Design review of a minibinder against a bacterial pyridoxamine 5'-phosphate oxidase putative domain-containing protein

Target sequence: MSVTRGVGTMDESEVAEMFNTNKVGILCLSKKDKPYGVPLEHYFNGKNLYFAASLKHGERKINCIKNNGNACYTIYDSRREQPELISKDIRCRSVIIEGRINLAGVKEVDDKESGKVKLQILEMDIEKISNWKCPRKKCHWHDQWFVRHPDLVED

Starting binder sequence: MIDFAGYLLRVLAPDSPATPREKRNAVDNAAFIMNLLGVPVDASRTTPGEAYRRFLATVEREKRR

Predicted starting complex, target first:
Amino acid sequence: MSVTRGVGTMDESEVAEMFNTNKVGILCLSKKDKPYGVPLEHYFNGKNLYFAASLKHGERKINCIKNNGNACYTIYDSRREQPELISKDIRCRSVIIEGRINLAGVKEVDDKESGKVKLQILEMDIEKISNWKCPRKKCHWHDQWFVRHPDLVED
Amino acid sequence: MIDFAGYLLRVLAPDSPATPREKRNAVDNAAFIMNLLGVPVDASRTTPGEAYRRFLATVEREKRR
């Protein structure tokens, strides 16, 4: 299976930075054309993405993957949610990863609060990485588009 | 393919300008990769300097394979 690297306004170093700094993203799955998006921590080794799902609470994720291995994972930075990005001169930006996800075995861990926990490991084979970075230093959606243009929501 | 290992090494390097939070995240990520490659590392007990040295050695070894 070949991997097609996505190209956007971010260079590879910025994409790597996002994988390191944005510990939680949205894993998008589907079953019978019904999408299911769930926040998860990712781990990345430069080739594959890894996730862990609780067997107790992760049943829907597992059922989606068994039905359909197509998956999408996205991470993002938003100056509206993280105002400190402005002082760090970090633009709004996002990475979208598309590929195939599979069940990569179950591991048991000892958790101090929960005792022994069984985790389904998810492995995503990356087919495409797309990215975007806002070209503007000043964010225009801080201009409150729906406040300034109230007719956008009227019939 | 992203050169994530190279990025992590730059973050962990002795003269790196990365923030303590970025370095802590890089230790966690480097530890994950090292464990995946059969080099056991407990991230919670590993400093950025120790992670750098161990991860660099691991990456160098993998390049020779």
């Amino acid at each position: 299976m070949s991997v097609t690297r996505g190209v956007g306004t971010m260079d590879e170093s910025e994409v790597a930075e996002m994988f390191n700094t944005n510990k939680v993203g949205i894993l998008c799955l589907s079953k019978k054309d019904k999408p299911y998006g769930v926040p998860l921590e990712h781990y990345f080794n430069g080739k594959n993405l890894y996730f862990a799902a609780s067997l107790k609470h992760g049943e829907r994720k597992i059922n989606c993957i068994k039905n359909n291995g197509n998956a999408c994972y996205t991470i993002y930075d938003s100056r509206r949610e993280q105002p400190e990005l402005i002082s760090k001169d970090i633009r709004c930006r996002s990475v979208i990863i598309e590929g195939r996800i599979n069940l990569a075995g179950v591991k048991e861990v000892d958790d101090k609060e929960s005792g022994k926990v069984k985790l389904q490991i998810l492995e995503m084979d990356i087919e495409k990485i797309s990215n975007w970075k806002c070209p503007r230093k000043k964010c225009h959606w801080h201009d409150q588009w729906f406040v300034r243009h109230p007719d956008l929501v009227e019939d | 393919m992203i050169d994530f290992a190279g990025y992590l090494l730059r973050v962990l390097a002795p003269d790196s300008p990365a923030t303590p939070r970025e370095k802590r995240n890089a230790v966690d990520n480097a530890a994950f990769i090292m464990n995946l490659l059969g080099v056991p590392v407990d991230a919670s007990r590993t400093t950025p300097g120790e992670a750098y040295r161990r991860f660099l050695a691991t990456v160098e070894r993998e390049k020779r394979r």

All structures and binding outcomes described here were predicted by computation, and none was measured.

Round 1 tried E22D in the binder's second helix. Glu22 lay close to the target's Glu17, and its backbone hydrogen-bonded to target Asn20. The mutant was superior by the score and became the running best. Asp22 kept the hydrogen bond without the close approach to Glu17, so the shorter side chain probably eased repulsion between the two acids.

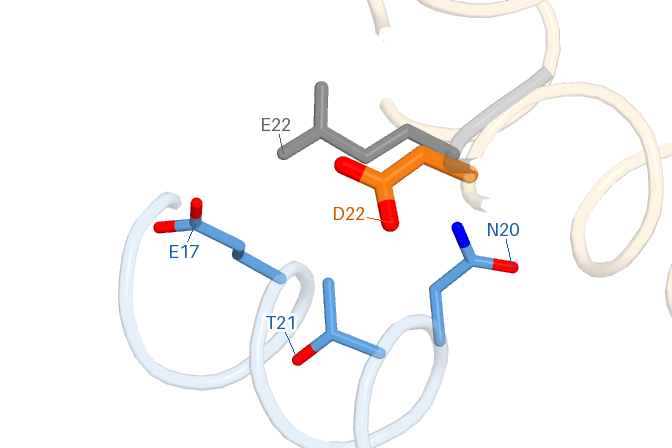
E22D is shown near target Glu17, Asn20 and Thr21, with the old side chain gray, the new one orange and target residues blue. Only one of the repeated predictions is pictured each time, with dashes for its possible hydrogen bonds; a bond that most other predictions lack is treated as absent in the text.

Round 2 combined F4L+A26L. Phe4, in the first helix, packed against target Ala16, Phe19, Asn20 and Phe44, while the backbone of Ala26, in the second, hydrogen-bonded to Asn20. By the score, this pair was far inferior. Leu4 no longer reached Asn20, Leu26 packed on Asn20 and Phe44 in place of the hydrogen bond, and binder Asp28 lost its salt bridge to target Lys23. Losing the ring, crowding position 26, or both may have been responsible.

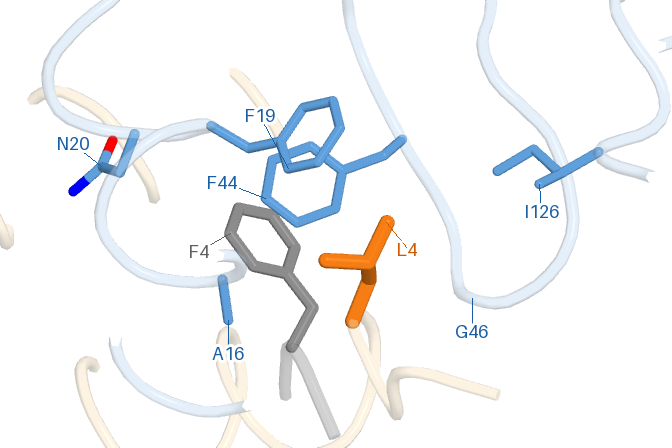
F4L is shown with target Ala16, Phe19, Asn20 and Phe44.

Round 3 made F4Y alone, adding a hydroxyl to the ring that touched those four target residues. The score was essentially unchanged, and Phe4 stayed. Tyr4 packed on Ala16, Phe19 and Phe44, suggesting that either aromatic ring could cover this hydrophobic patch.

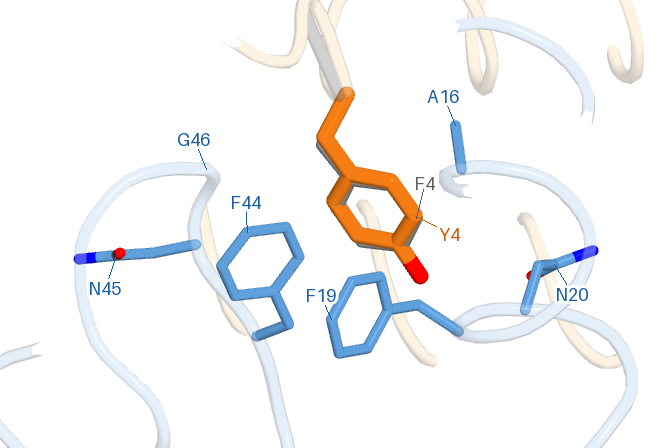
F4Y is shown with target Ala16, Phe19, Asn20 and Phe44.

Round 4 paired F4A+R10G in the first helix, replacing the same phenylalanine and an arginine that only grazed target Ser13. The variant was far inferior by the score, and no reliable complex was predicted. Alanine removes most of the packing surface and glycine tends to destabilize helices, so either could have contributed.

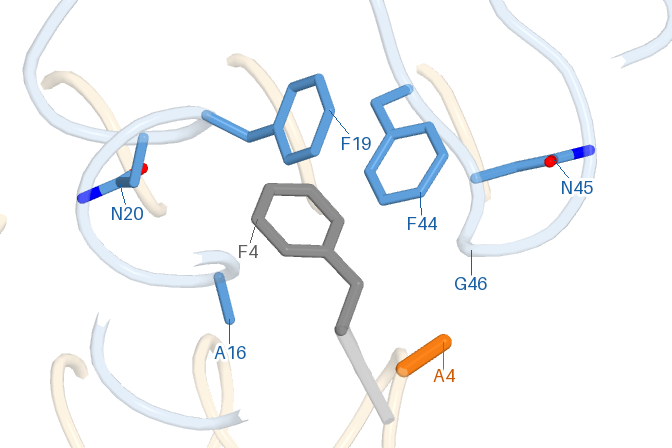
F4A is overlaid on the earlier design's pose near target Ala16, Phe19 and Phe44.

In round 5, L8Q changed a first-helix leucine that just brushed target Asn20. It proved far inferior by the score, leaving the binder's placement uncertain. So faint a contact does not explain the loss, but Leu8 may have supported the binder's own hydrophobic core.

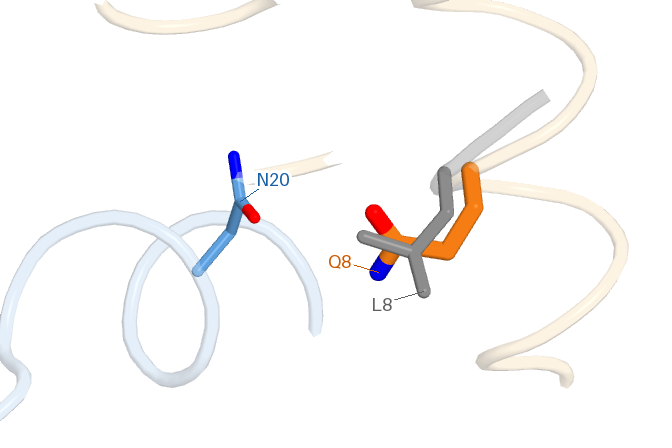
L8Q is shown beside target Asn20.

Round 6 tested I2F in the binder's N-terminal loop, where Ile2 nestled against target Val15, Ala16, Phe44 and Ile129. The score rated it far inferior, and no dependable pose emerged. Phenylalanine is also hydrophobic, so its larger, flatter shape was the likely problem.

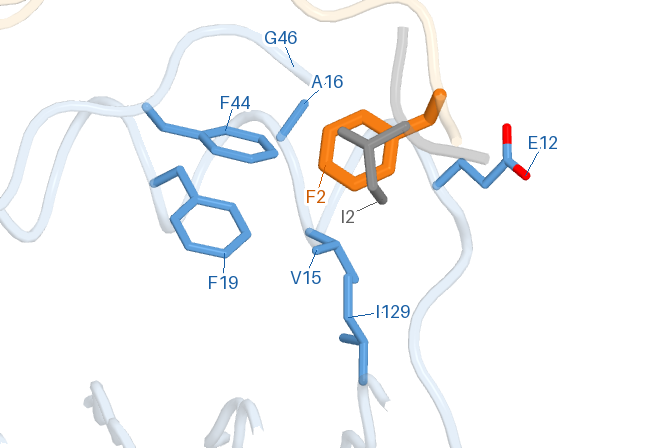
I2F is shown with target Val15, Ala16, Phe44 and Ile129.

Round 7 applied I2M+F4S, changing both binder residues that shared target Ala16 and Phe44. This design was far inferior by the score and had no trustworthy docking position. A flexible methionine and a small polar serine plausibly covered the patch poorly, though their effects could not be separated.

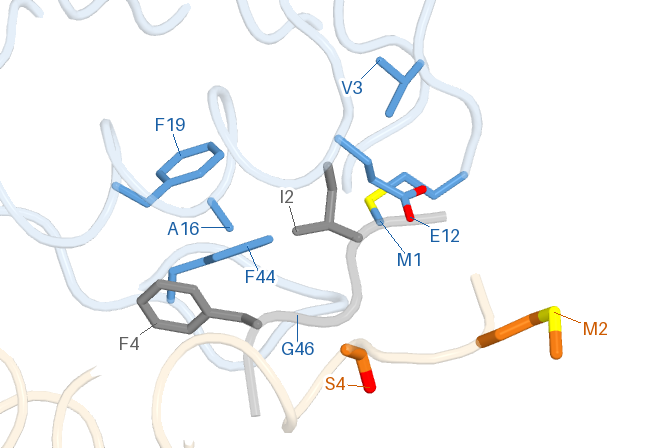
I2M+F4S is overlaid on the earlier design's pose near target Ala16, Phe19 and Phe44.

Round 8 introduced D28E+F55Y. Asp28, in the second helix, formed the salt bridge with target Lys23, while Phe55, in the third, had no lasting target contact. Superior by the score, the pair joined E22D in the running best. Glu28 gave up the salt bridge and only skimmed target Tyr43, and Tyr55 stayed off the interface. Binder Asn29 traded its hydrogen bond to target Asn20 for one to the Phe44 backbone and packed on Tyr43, while binder Ile33 reached target Tyr50. The second helix may have seated better, but neither mutation could be credited alone.

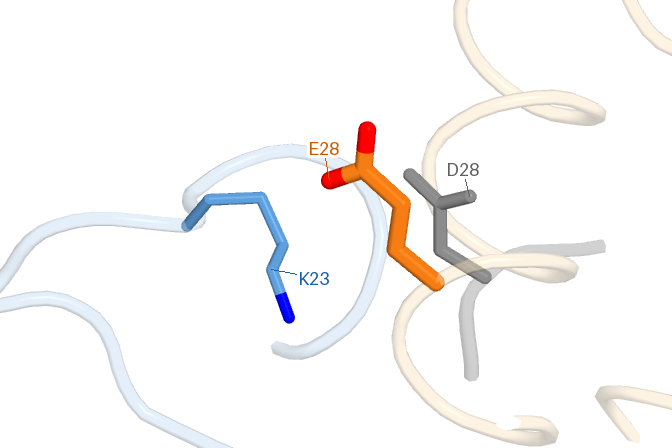
D28E is shown beside target Lys23.

Round 9 tried I2T. Ile2 now packed on target Val15 and Phe44 and shared a backbone-to-backbone hydrogen bond with Gly46. The result was inferior by the score. Thr2 held none of these contacts and merely grazed target Glu12. Although branched like isoleucine, threonine was probably too small and polar for the site.

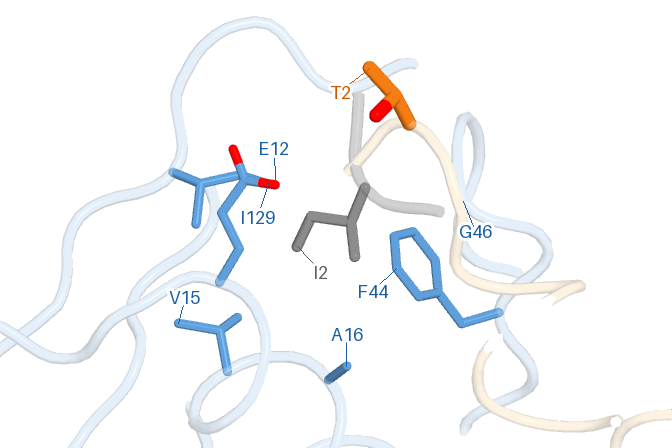
I2T is shown with target Glu12, Val15, Phe44 and Gly46.

Round 10 made F32L in the second helix, where Phe32 rested against target Tyr43, Tyr50 and Ile121. By the score it was far inferior, and the model could not place the binder with confidence. Leucine likely lacked the reach and flat face needed to pack against the two tyrosines.

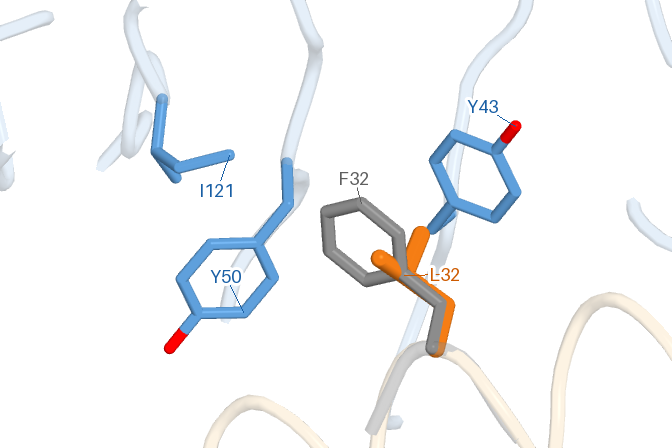
F32L is overlaid on the earlier design's pose near target Tyr43, Tyr50 and Ile121.

Round 11 combined F4Y+T58V. Phe4 now touched target Ala16, Phe19, Phe44 and Asn45, and Thr58, in the third helix, made no persistent target contact. The combination came out inferior by the score. Tyr4 exchanged Asn45 for Gly46, and Val58 remained away from the target. Binder Ile2 lost its packing on Phe44 and its hydrogen bond to Gly46, so the loop may have sat less well, though this round could not say which mutation moved it.

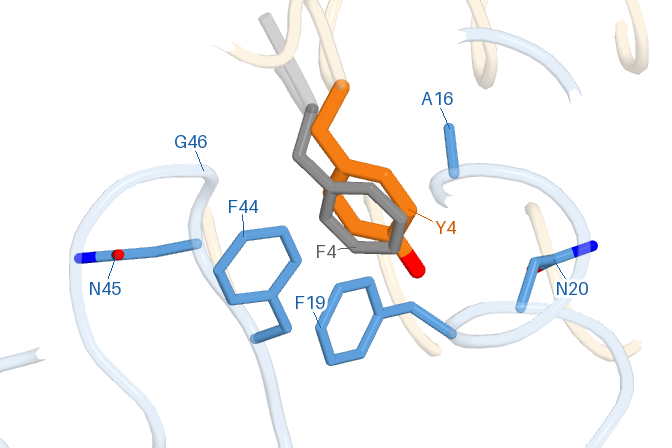
F4Y is shown with target Phe19, Phe44, Asn45 and Gly46.

Round 12 tested L8H at the leucine that lightly touched target Asn20. The score placed it far below the running best, with no credible bound arrangement. The contacts again offered no explanation, but two polar replacements faring alike suggested a structural need for a hydrophobic residue.

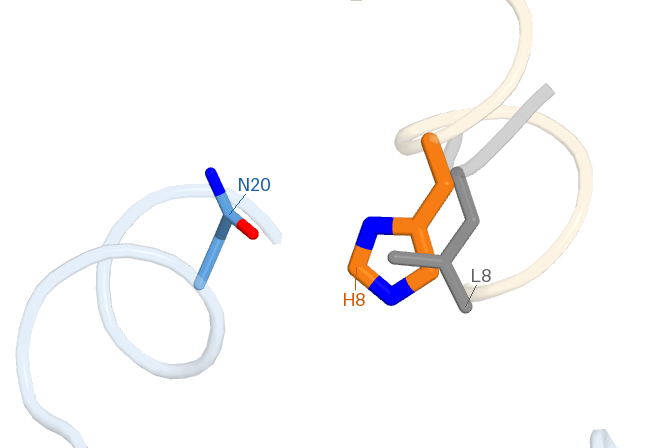
L8H is shown beside target Asn20.

Round 13 paired A26L+N29Y in the second helix. The Ala26 backbone hydrogen-bonded to target Asn20, while Asn29 packed on target Tyr43 and hydrogen-bonded to the Phe44 backbone. This variant was far inferior by the score and yielded no convincing complex. Both side chains grew and may have held the helix off the target. A26L had also appeared in round 2, but never alone.

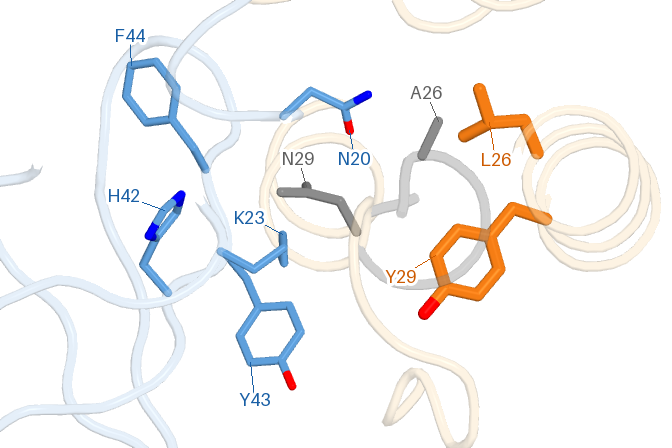
A26L+N29Y is overlaid on the earlier design's pose near target Asn20, Tyr43 and Phe44.

In round 14, I2E replaced the isoleucine that contacted target Val15, Phe44 and Gly46. The mutant was far inferior by the score. Glu2 lost those contacts and lay near target Glu12, while binder Met1 moved onto target Val15, Ala16 and Phe19. Charge repulsion probably added to the cost of lost hydrophobic packing.

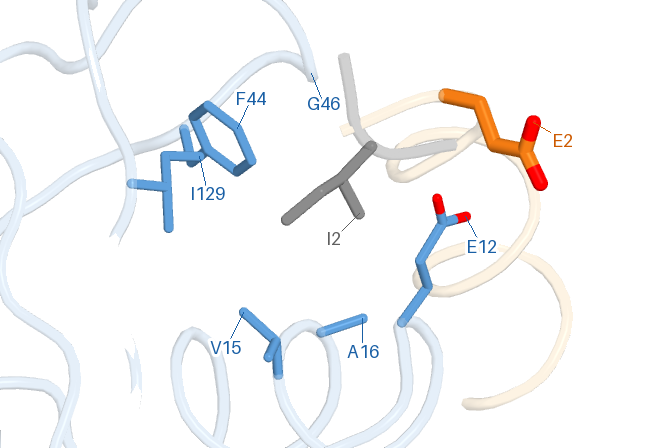
I2E is shown with target Glu12, Val15, Phe44 and Gly46.

Round 15 changed two binder loop residues with M1S+T47S. Met1 lightly touched target Glu12, Gly46 and Lys47, and Thr47 had no stable target contact. The score judged the pair inferior. Ser1 made only glancing contacts and Ser47 no steady ones. Binder Asn29 and Ile33 lost the contacts gained in round 8, while Glu28 formed a salt bridge to target Lys23. That shift may have mattered, but the mutated residues' contacts did not explain it.

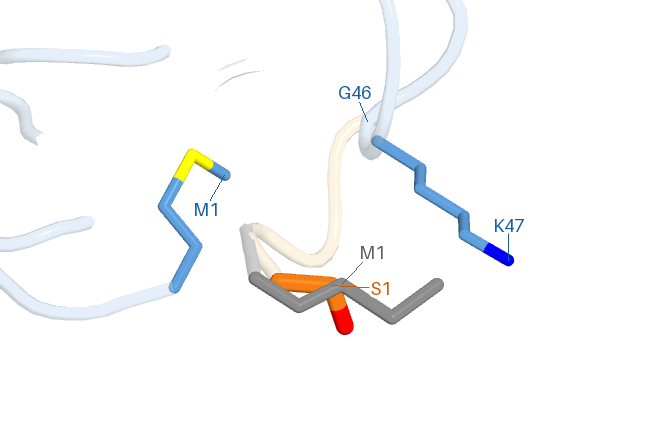
M1S is shown with the target's Met1, Gly46 and Lys47.

Round 16 tried F4Y by itself on the current running best, whose Phe4 packed on target Ala16, Phe19, Phe44 and Asn45. The two designs were about level by the score, so Phe4 was retained. Tyr4 kept the first three contacts and hydrogen-bonded to the target's Asn20 backbone, with no evident net gain. This pointed to T58V, alone or in combination, as the source of the loss in round 11.

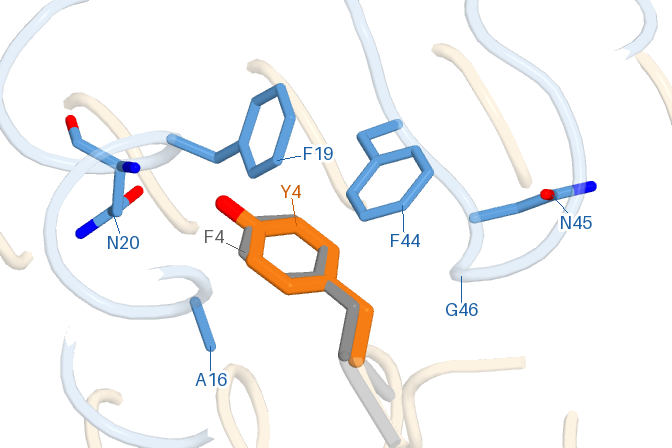
F4Y is shown with target Ala16, Phe19, Asn20 and Phe44.

Round 17 combined Y7V+R21Y. Tyr7, in the first helix, lay against target Ala16, Glu17 and Asn20, while Arg21, in the second, only brushed target Thr21. The design was inferior by the score. Val7 kept Ala16 and Glu17 but touched Phe44 instead of Asn20, and Tyr21 packed on Thr21 and hydrogen-bonded to its backbone. Those gains may not have offset the loss of the ring at position 7, though neither mutation was isolated.

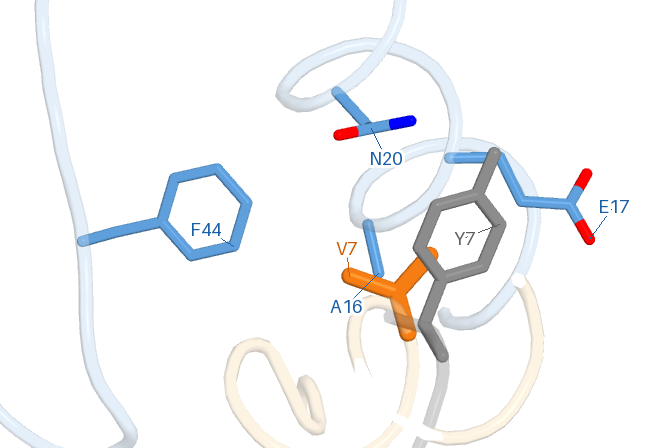
Y7V is shown with target Ala16, Glu17, Asn20 and Phe44.

The best design overall came from round 8 and carried E22D+D28E+F55Y. It was far superior to the start by the score, and its interface was predicted with confidence.

Final binder sequence: MIDFAGYLLRVLAPDSPATPRDKRNAVENAAFIMNLLGVPVDASRTTPGEAYRRYLATVEREKRR

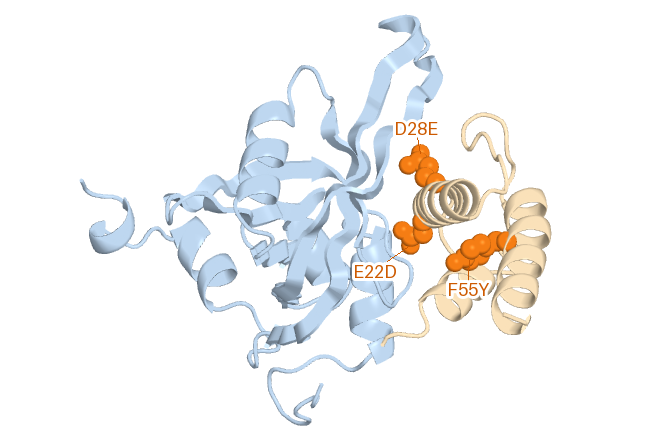
The final complex shows the target in pale blue and the binder in pale orange, with side chains that differ from the start as orange spheres.

The predictions favored covering two hydrophobic patches on this target. The patch formed by Val15, Ala16, Phe19 and Phe44 was best served by isoleucine at binder position 2, with its backbone bonded to target Gly46, and by phenylalanine or tyrosine at position 4. The patch formed by Tyr43, Tyr50 and Ile121 preferred phenylalanine to leucine at binder position 32, with binder Ile33 and Leu36 also packing on Tyr50.

Around target Asn20, the favored design used binder Tyr7 for packing and Asp22, Asn25 and Ala26 for hydrogen bonds, while binder Asn29 bonded to the target's Phe44 backbone. The shorter acid was preferred at position 22, near target Glu17, and a salt bridge to target Lys23 was dispensable. The predictions argued against aromatic, polar or acidic residues at position 2 and polar replacements for Leu8. On weaker evidence from paired mutations, they also discouraged shrinking positions 4 and 7 or enlarging positions 26 and 29.